# Shaping an antibody against ribosomal protein L30

How does an antibody grip a surface that mixes opposite charges, polar groups and nonpolar side chains? This site on bacterial 50S ribosomal protein L30 spreads all of them across helices, strands and loops. A binder has to cover the nonpolar parts while offering partners to any polar groups it takes away from water.

Target sequence: MANTAGSRVLRITLKRSGIGCPRYQRETLRGLGLTRLGKTTTRHDSPSLQGRLRTVRHLIEVCEHES

Starting antibody Fv: VH: QVQLQESGPGLVKPSETLSLTCTVSGGSITSLSYEWGWIRQPPGKGLEWIGSILAGENPYYNPSLKSRVTISVDTSKNQFSLKMNSMTAADTAVYYCARAVALTRSKGKIKFYNYFDYWGQGTLVTVSS VL: QSALTQPPSVSGAPGQRVAISCTGSSAVNLGGNIVHWYQQLPRTAPKLLIYGNSNRPSGVPDRFSGSQSGTSASLVITGLQPEDEADYFCQSEDLDHNATVFGTGTKVTVL

A model of the two together, with the target as the first chain:
Amino acid sequence: MANTAGSRVLRITLKRSGIGCPRYQRETLRGLGLTRLGKTTTRHDSPSLQGRLRTVRHLIEVCEHES
Amino acid sequence: QVQLQESGPGLVKPSETLSLTCTVSGGSITSLSYEWGWIRQPPGKGLEWIGSILAGENPYYNPSLKSRVTISVDTSKNQFSLKMNSMTAADTAVYYCARAVALTRSKGKIKFYNYFDYWGQGTLVTVSS
Amino acid sequence: QSALTQPPSVSGAPGQRVAISCTGSSAVNLGGNIVHWYQQLPRTAPKLLIYGNSNRPSGVPDRFSGSQSGTSASLVITGLQPEDEADYFCQSEDLDHNATVFGTGTKVTVL
């Protein structure tokens, strides 16, 4: 398992429900662990994370997380 | 300063595959802050986005072109490329490569605006027998 | 629908104000209400003019301004100059299809 130490850490908060959104957007939220409004997760920034965040960017708030 | 330069043939026969390369200088193609895009413009007409790629991820494409387009990255050459199959006269256009700013800081938050801040000069591709 | 509609042309005399609209089919189709603008001088590549609705990159004069409300965005040029004669394009995202979309383009003519 690769360690991404030194990479930027992002805090992602679900701000809008995925109800009414296309299936791929709802599946992306589930994969991010954003299962209910107000839930927050932290993730290391990566190309795969950015693709997923882009998909649901209208539903989330993203901040840099100080570690 | 980042510069982008398109290269490839200016003439393609109908039904053949277009292959273009964009060389990036003055910056790394692997930066997580940027995506790399292809946009085309038929003579006298508007801009049409073809597709974009973040290095290390799968590309994403204009739905109307998706079935015949492939975008890829060669990190060792600091280049990204476009292949478009089954060219027709309707595909005659100036083809641009461009850099997209994927992440923008705004008021303590990160926004995914995805605007194109640097463009190549463009290369005309004519589809003709 | 993934097209962004702009008027084909607008014109004004030097010193005047012109406005260019960019209209999507719904607020969702404006990429979460975010629009960018590009200027394309004749026979050149497009150049970023406004990003994130209203932000000017360094080097863009303050006579260019942008705004967004509802399903529409606007680019305003005040104090119109002869060098502003160009094509102008808006850009946003089609969130339903995960795709970047450009507007139909507006030719600005300086009289």

Binder residues carry H: for the heavy chain or L: for the light chain, and unprefixed residues belong to the target. Numbering runs sequentially along each chain rather than by an antibody scheme. Each step alters the parent, the best design so far, and is compared with it. All structures and outcomes here come from computation, and none from experiment.

## Step 1

What do L:E93W and L:T100Q do in CDR-L3?

Result: The variant ranks level with the parent, which stays. L:Glu93 forms salt bridges with Arg54 and Arg57, whereas tryptophan only lies against Arg57. Position L:100 has little contact before or after. Arg54 also loses hydrogen bonds from H:Tyr60 and L:Asn98, but gains a salt bridge with H:Glu35, which may compensate.

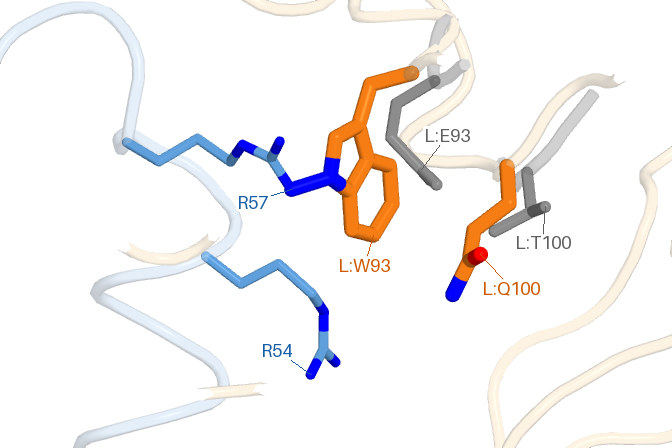
L:E93W and L:T100Q near Arg54 and Arg57, with old side chains gray, new ones orange and target residues blue. The close-ups each come from a single predicted structure, whose polar contacts are dashed; the discussion ignores those that don't recur across predictions.

## Step 2

How do H:L32Q, H:I110Y and L:E93Q fare together?

Result: They rank far lower and are discarded. In the parent, H:Leu32 of CDR-H1 covers Asp45, Ser46 and Pro47, H:Ile110 of CDR-H3 rests on Val62 and Glu64, and L:Glu93 pairs with arginines. The variant cannot be placed reliably on the target, and no single substitution can be blamed.

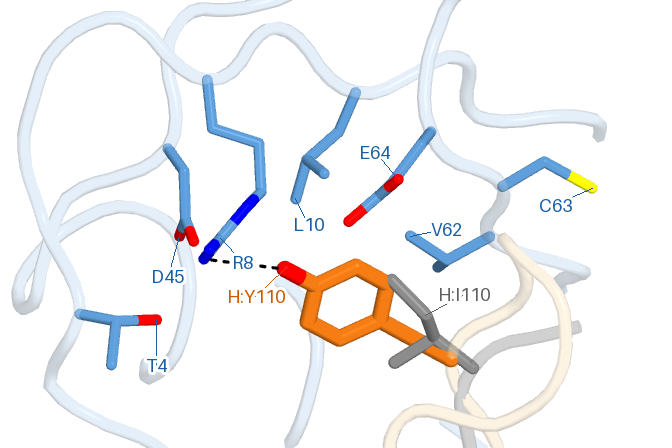
H:I110Y with Leu10, Val62, Cys63 and Glu64.

## Step 3

What happens with H:I110T alone?

Result: It underperforms in silico and is dropped. Isoleucine lies along a target strand, its backbone hydrogen-bonded to that of Val62. Threonine is similarly branched but smaller and more polar, so it may shelter this pairing less well, although its modelled position is too uncertain to tell.

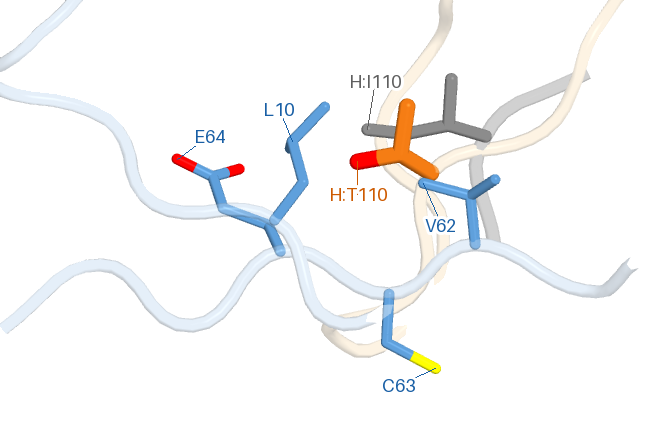
H:I110T beside Leu10, Val62 and Glu64.

## Step 4

And H:I110P, at the same position?

Result: Proline is predicted to destabilize the complex greatly, so isoleucine stays. No dependable arrangement emerges. Proline lacks a backbone NH and restricts the chain's shape, which plausibly disrupts the pairing with Val62.

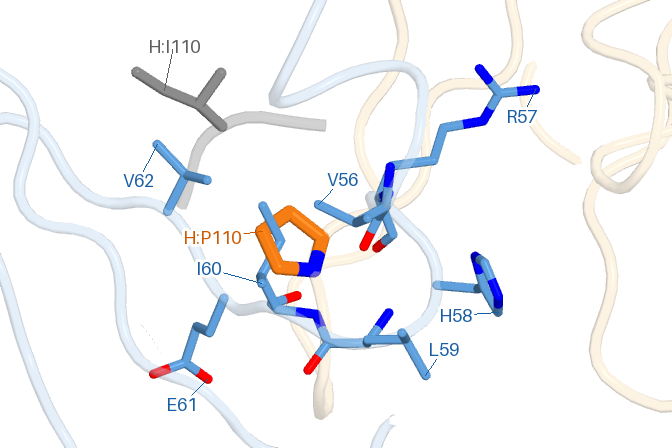
H:I110P laid onto the parent's pose, near Arg57, Ile60, Glu61 and Val62.

## Step 5

What follows from H:S33R, H:Y60F and L:N98H?

Result: The trio ranks lower and is set aside. H:Ser33 only grazes Arg8, while H:Tyr60 and L:Asn98 both hydrogen-bond to Arg54. The variant's contacts are uncertain, leaving the cause open.

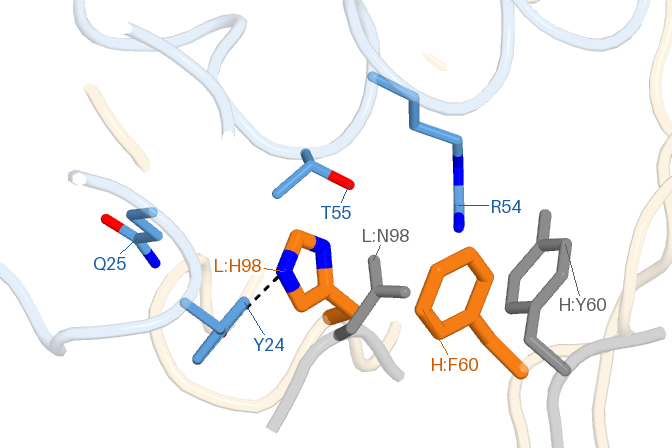
L:N98H and H:Y60F with Tyr24, Gln25, Arg54 and Thr55.

## Step 6

How does H:K109F in CDR-H3 compare?

Result: The ranking hardly moves, and the parent stands. Lysine's salt bridge with Glu61 gives way to a ring resting on Glu61 and Cys63, and H:Glu35 gains a salt bridge with Arg54. The charge pair at Glu61 appears replaceable.

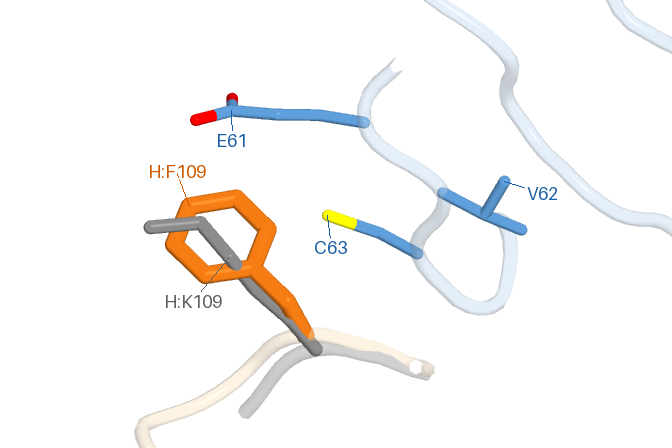
H:K109F beside Glu61, Val62 and Cys63.

## Step 7

What comes of H:L54M with L:T100N?

Result: The pair performs about like the parent in silico and is not adopted. In CDR-H2, methionine covers Pro47 and Gln50 as leucine does, a like-for-like nonpolar exchange. L:Thr100 only brushes Arg54, and asparagine finds no lasting partner. New links from H:Glu35 to Arg54 and from the H:Phe112 backbone to Arg57 bring no evident benefit.

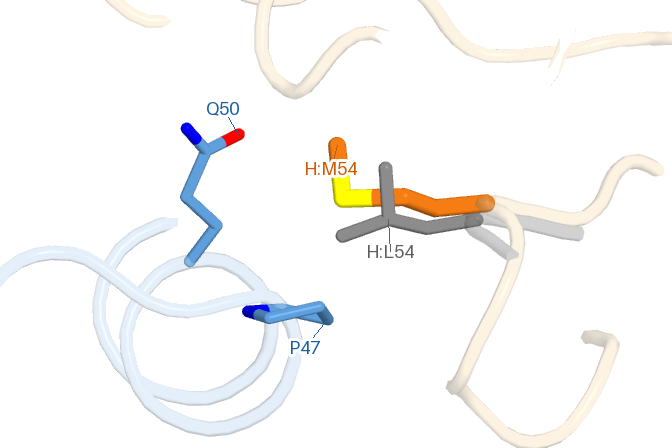
H:L54M with Pro47 and Gln50.

## Step 8

Where do H:E35I, H:R105P and H:F112N leave the design?

Result: It ranks far below the parent, which is retained. The substitutions remove an acid near Arg54, the arginine that pairs with Glu64, and the ring that sits on Leu53, Arg57 and Val62. Any of these losses could matter, and the variant has no trustworthy pose to inspect.

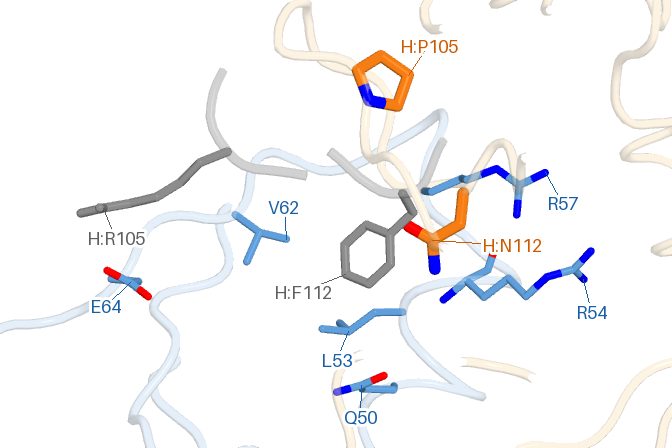
H:F112N and H:R105P laid onto the parent's pose, near Leu53, Arg57, Val62 and Glu64.

## Step 9

What does H:Y60F do by itself?

Result: It is predicted to stabilize the complex, and this variant becomes the parent. The CDR-H2 ring still lies against Arg54 but loses its hydroxyl and hydrogen bond. Arg54 trades its salt bridge with L:Glu93 for one with H:Glu35 and bonds to the L:Asn98 backbone. Removing the hydroxyl may let the arginine settle among better partners. The decline in step 5 therefore probably involves the other substitutions made there.

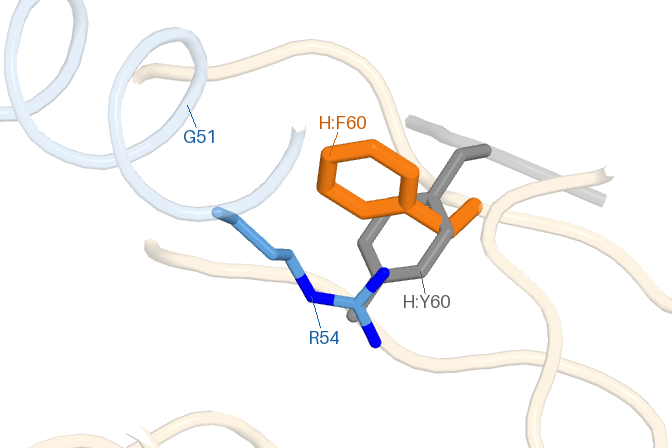
H:Y60F beside Gly51 and Arg54.

## Step 10

How do H:L103R, L:I34R and L:D96N fare together?

Result: They outperform the parent by a wide margin in silico, and all are carried forward. In CDR-H3, H:Arg103 keeps leucine's contact with Gln50 and adds a hydrogen bond. L:Asn96, like the aspartate before it, touches Pro22 and bonds through its backbone to Tyr24. Position L:34 in CDR-L1 makes no persistent contact either way.

Elsewhere, H:Gly108 pairs backbones with Glu64 and H:Ile110 reaches Leu10. Backbone bonds from H:Leu32 to Gln50 and from L:Leu95 to Tyr24 disappear, as does the packing of H:Lys109 against Glu61. A closer fit along the strand may explain the gain, but no one substitution can be credited.

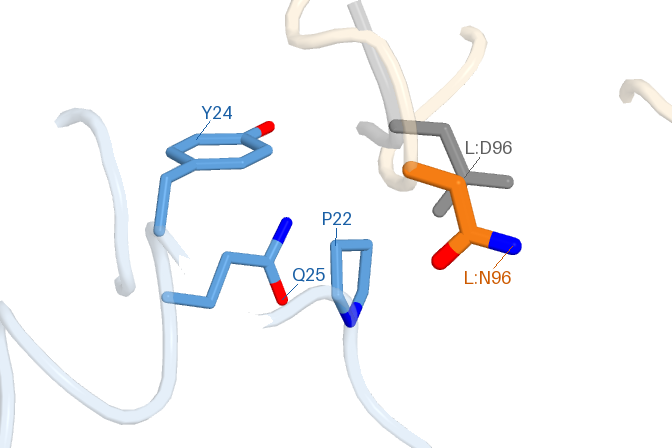
L:D96N with Pro22, Tyr24 and Gln25.

## Step 11

What happens with H:R103L, H:F112I and L:N98I?

Result: The set is predicted to destabilize the complex severely and is rejected. It removes the side chains that hydrogen-bond to Gln50 (H:Arg103) and to Arg54 and Arg57 (L:Asn98), along with the ring over Leu53, Arg57 and Val62. As in step 8, a variant lacking H:Phe112 has no reliable placement, though neither step isolates that residue.

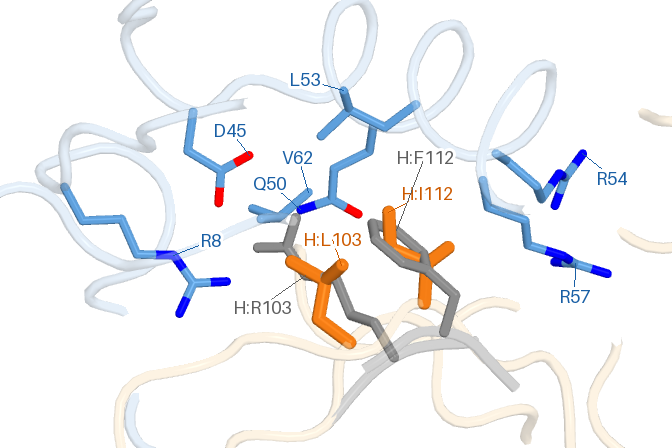
H:F112I and H:R103L with Gln50, Leu53, Arg57 and Val62.

## Step 12

What does H:L32Q do on its own?

Result: It ranks lower, so leucine stays. Leucine covers Ser46 and Pro47, while glutamine reaches only Pro47, and H:Leu54 loses its contact with that proline. A new salt bridge between H:Arg105 and Asp45 does not make up the difference. This patch seems to prefer nonpolar cover.

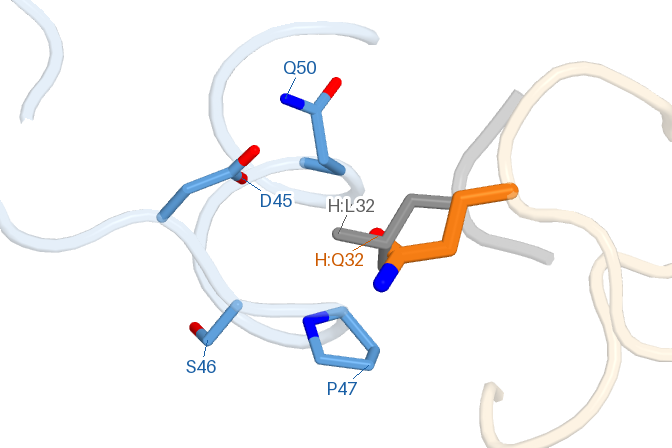
H:L32Q near Asp45, Ser46, Pro47 and Gln50.

## Step 13

How does a design with H:F60Q, H:K109Y and L:L95T compare?

Result: It underperforms heavily in silico and is dropped. The binder shifts, H:Gln60 scarcely reaches Arg54, and L:Asn98 loses its bond to that arginine. H:Tyr109 touches Glu61 and Cys63 without lysine's salt bridge. L:Thr95 gives up leucine's contact with His58 but adds a backbone bond to Tyr24. Since H:109 tolerates a ring in step 6, the losses at Arg54 and His58 are the likelier causes.

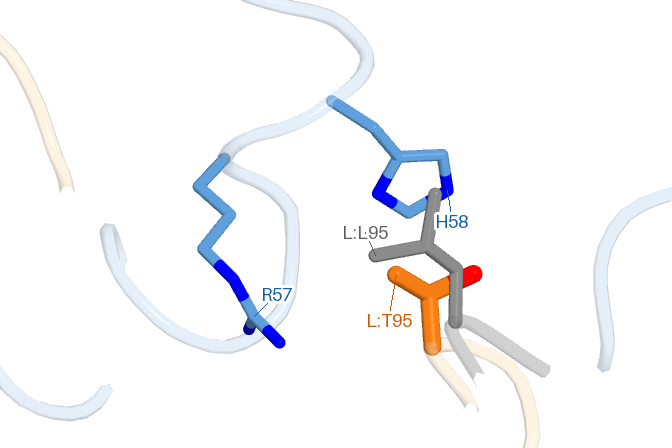
L:L95T beside Arg57 and His58.

## Step 14

What follows from H:F60S, H:I110K and L:N98K?

Result: The ranking falls steeply, and the parent remains. The ring against Arg54 is gone, one lysine replaces the isoleucine on Leu10 and Val62, and another replaces a partner of Arg54 and Arg57. Positive charge probably suits neither setting, but the pose is too uncertain to confirm this.

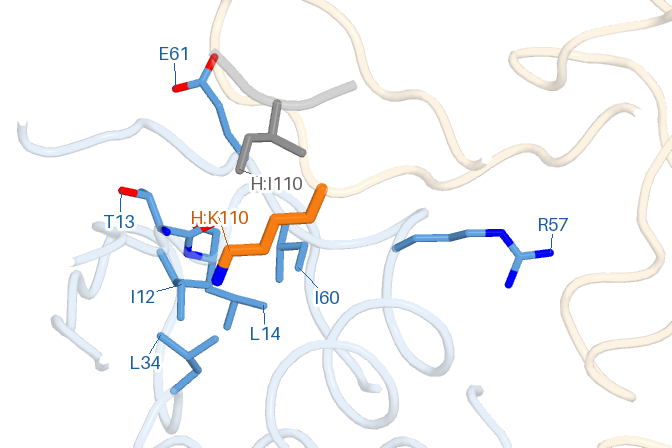
H:I110K laid onto the parent's pose, near Ile12, Leu14, Ile60 and Glu61.

## Step 15

What comes of H:R103H with L:L95N?

Result: This pair ranks far lower and is not kept. Histidine preserves the hydrogen bond to Gln50 but not arginine's packing there. L:Asn95 retains the backbone bond to Gln25 and the contact with His58, and H:Lys109 again lies against Glu61. Such modest differences do not explain so large a fall.

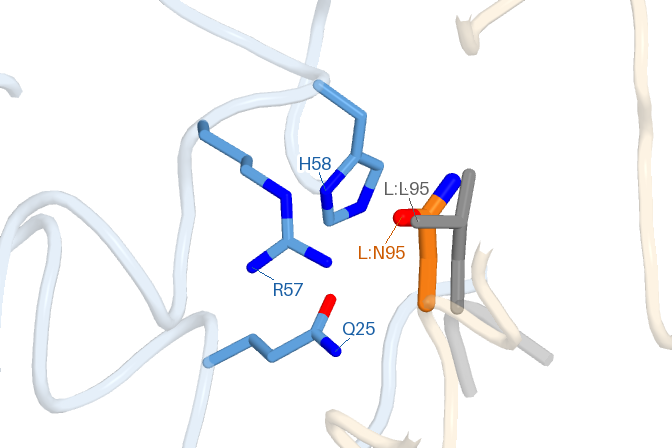
L:L95N with Gln25, Arg57 and His58.

## Step 16

What does L:N98G do in CDR-L3?

Result: Predicted stability is about unchanged, and the parent stays. Asparagine bonds to Arg54 and Arg57, whereas glycine holds Arg54 through its backbone, so the side chain seems dispensable. H:Arg103 also comes close to the like-charged Arg8.

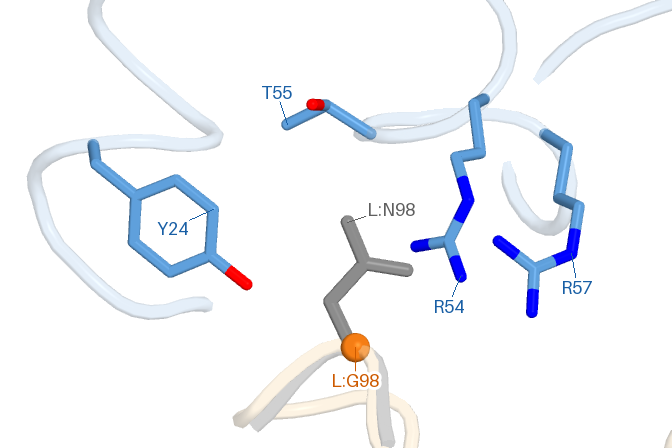
L:N98G near Tyr24, Arg54, Thr55 and Arg57.

## Step 17

And L:N98G combined with H:E57G?

Result: The combination ranks higher and becomes the parent. L:Gly98 again replaces asparagine's bonds with a backbone bond to Arg54, while H:Gly57 in CDR-H2 gives up glutamate's contact with Pro47. H:Leu54 also leaves Pro47, and Gln50 exchanges its hydrogen bond with H:Arg103 for bonds to the backbones of H:Leu32 and H:Tyr34. Comparison with step 16 points to H:E57G, at least alongside L:Gly98, perhaps because it lets the neighboring loops resettle.

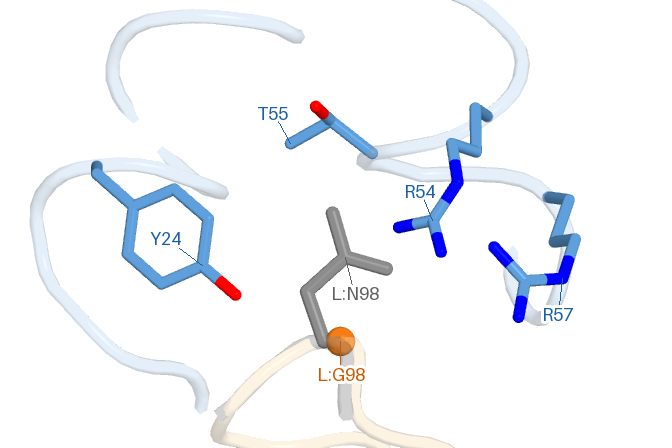
L:N98G with Tyr24, Arg54, Thr55 and Arg57.

## Step 18

How does H:L32E fare?

Result: It is predicted to destabilize the complex and is discarded. Leucine spans Asp45, Ser46, Pro47 and Gln50. Glutamate packs only against Gln50 and brings its negative charge near Asp45, and the backbone bonds from H:32 and H:Tyr34 to Gln50 vanish. Lost nonpolar cover would fit both this result and step 12, with repulsion a possible extra cost.

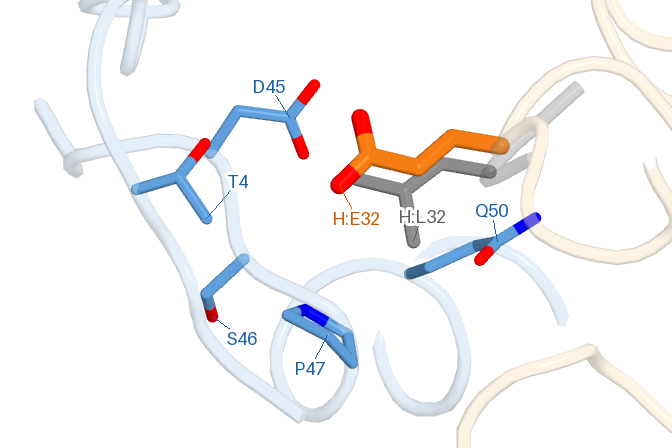
H:L32E near Asp45, Ser46, Pro47 and Gln50.

## Which design ranks highest?

The design from step 17 does, far outperforming the start in silico with a confidently modelled interface. It carries H:E57G, H:Y60F, H:L103R, L:I34R, L:D96N and L:N98G.

Final sequence: VH: QVQLQESGPGLVKPSETLSLTCTVSGGSITSLSYEWGWIRQPPGKGLEWIGSILAGGNPFYNPSLKSRVTISVDTSKNQFSLKMNSMTAADTAVYYCARAVARTRSKGKIKFYNYFDYWGQGTLVTVSS VL: QSALTQPPSVSGAPGQRVAISCTGSSAVNLGGNRVHWYQQLPRTAPKLLIYGNSNRPSGVPDRFSGSQSGTSASLVITGLQPEDEADYFCQSEDLNHGATVFGTGTKVTVL

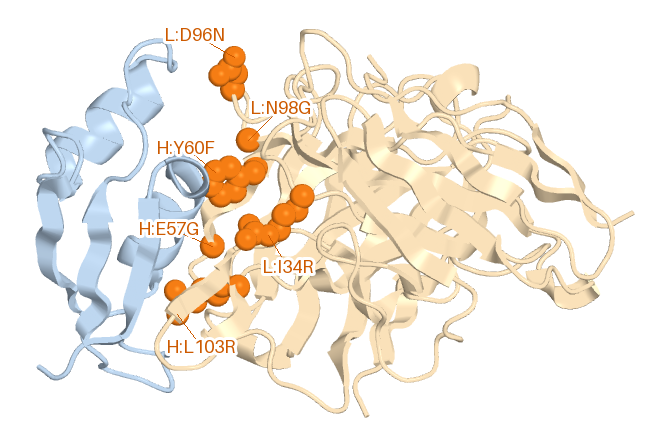
The whole final complex, with the target pale blue, the binder pale orange and side chains that differ from the start as orange spheres.

## What does this target want from a binder?

The predictions favor nonpolar side chains at the main contacts. Single substitutions support leucine at H:32 over Asp45 to Pro47, phenylalanine at H:60 against Arg54, and isoleucine at H:110 on Leu10 and Val62, where CDR-H3 pairs backbones with the target strand. H:Phe112 on Leu53, Arg57 and Val62, and L:Leu95 on His58, also look worth keeping, though that evidence comes only from combined substitutions.

Around these, the favored model pairs charges: H:Glu35 with Arg54, L:Glu93 with Arg57, H:Arg103 with Asp45 and H:Arg105 with Glu64. Not every salt bridge appears necessary, since H:109 accepts phenylalanine and L:93 accepts tryptophan in the variants tried. Glycine is favored at H:57 together with glycine at L:98, where the backbone suffices to hold Arg54.

The predictions argue against polar or acidic replacements at H:32, threonine or proline at H:110, and combinations that strip the aromatic ring from H:60 or H:112.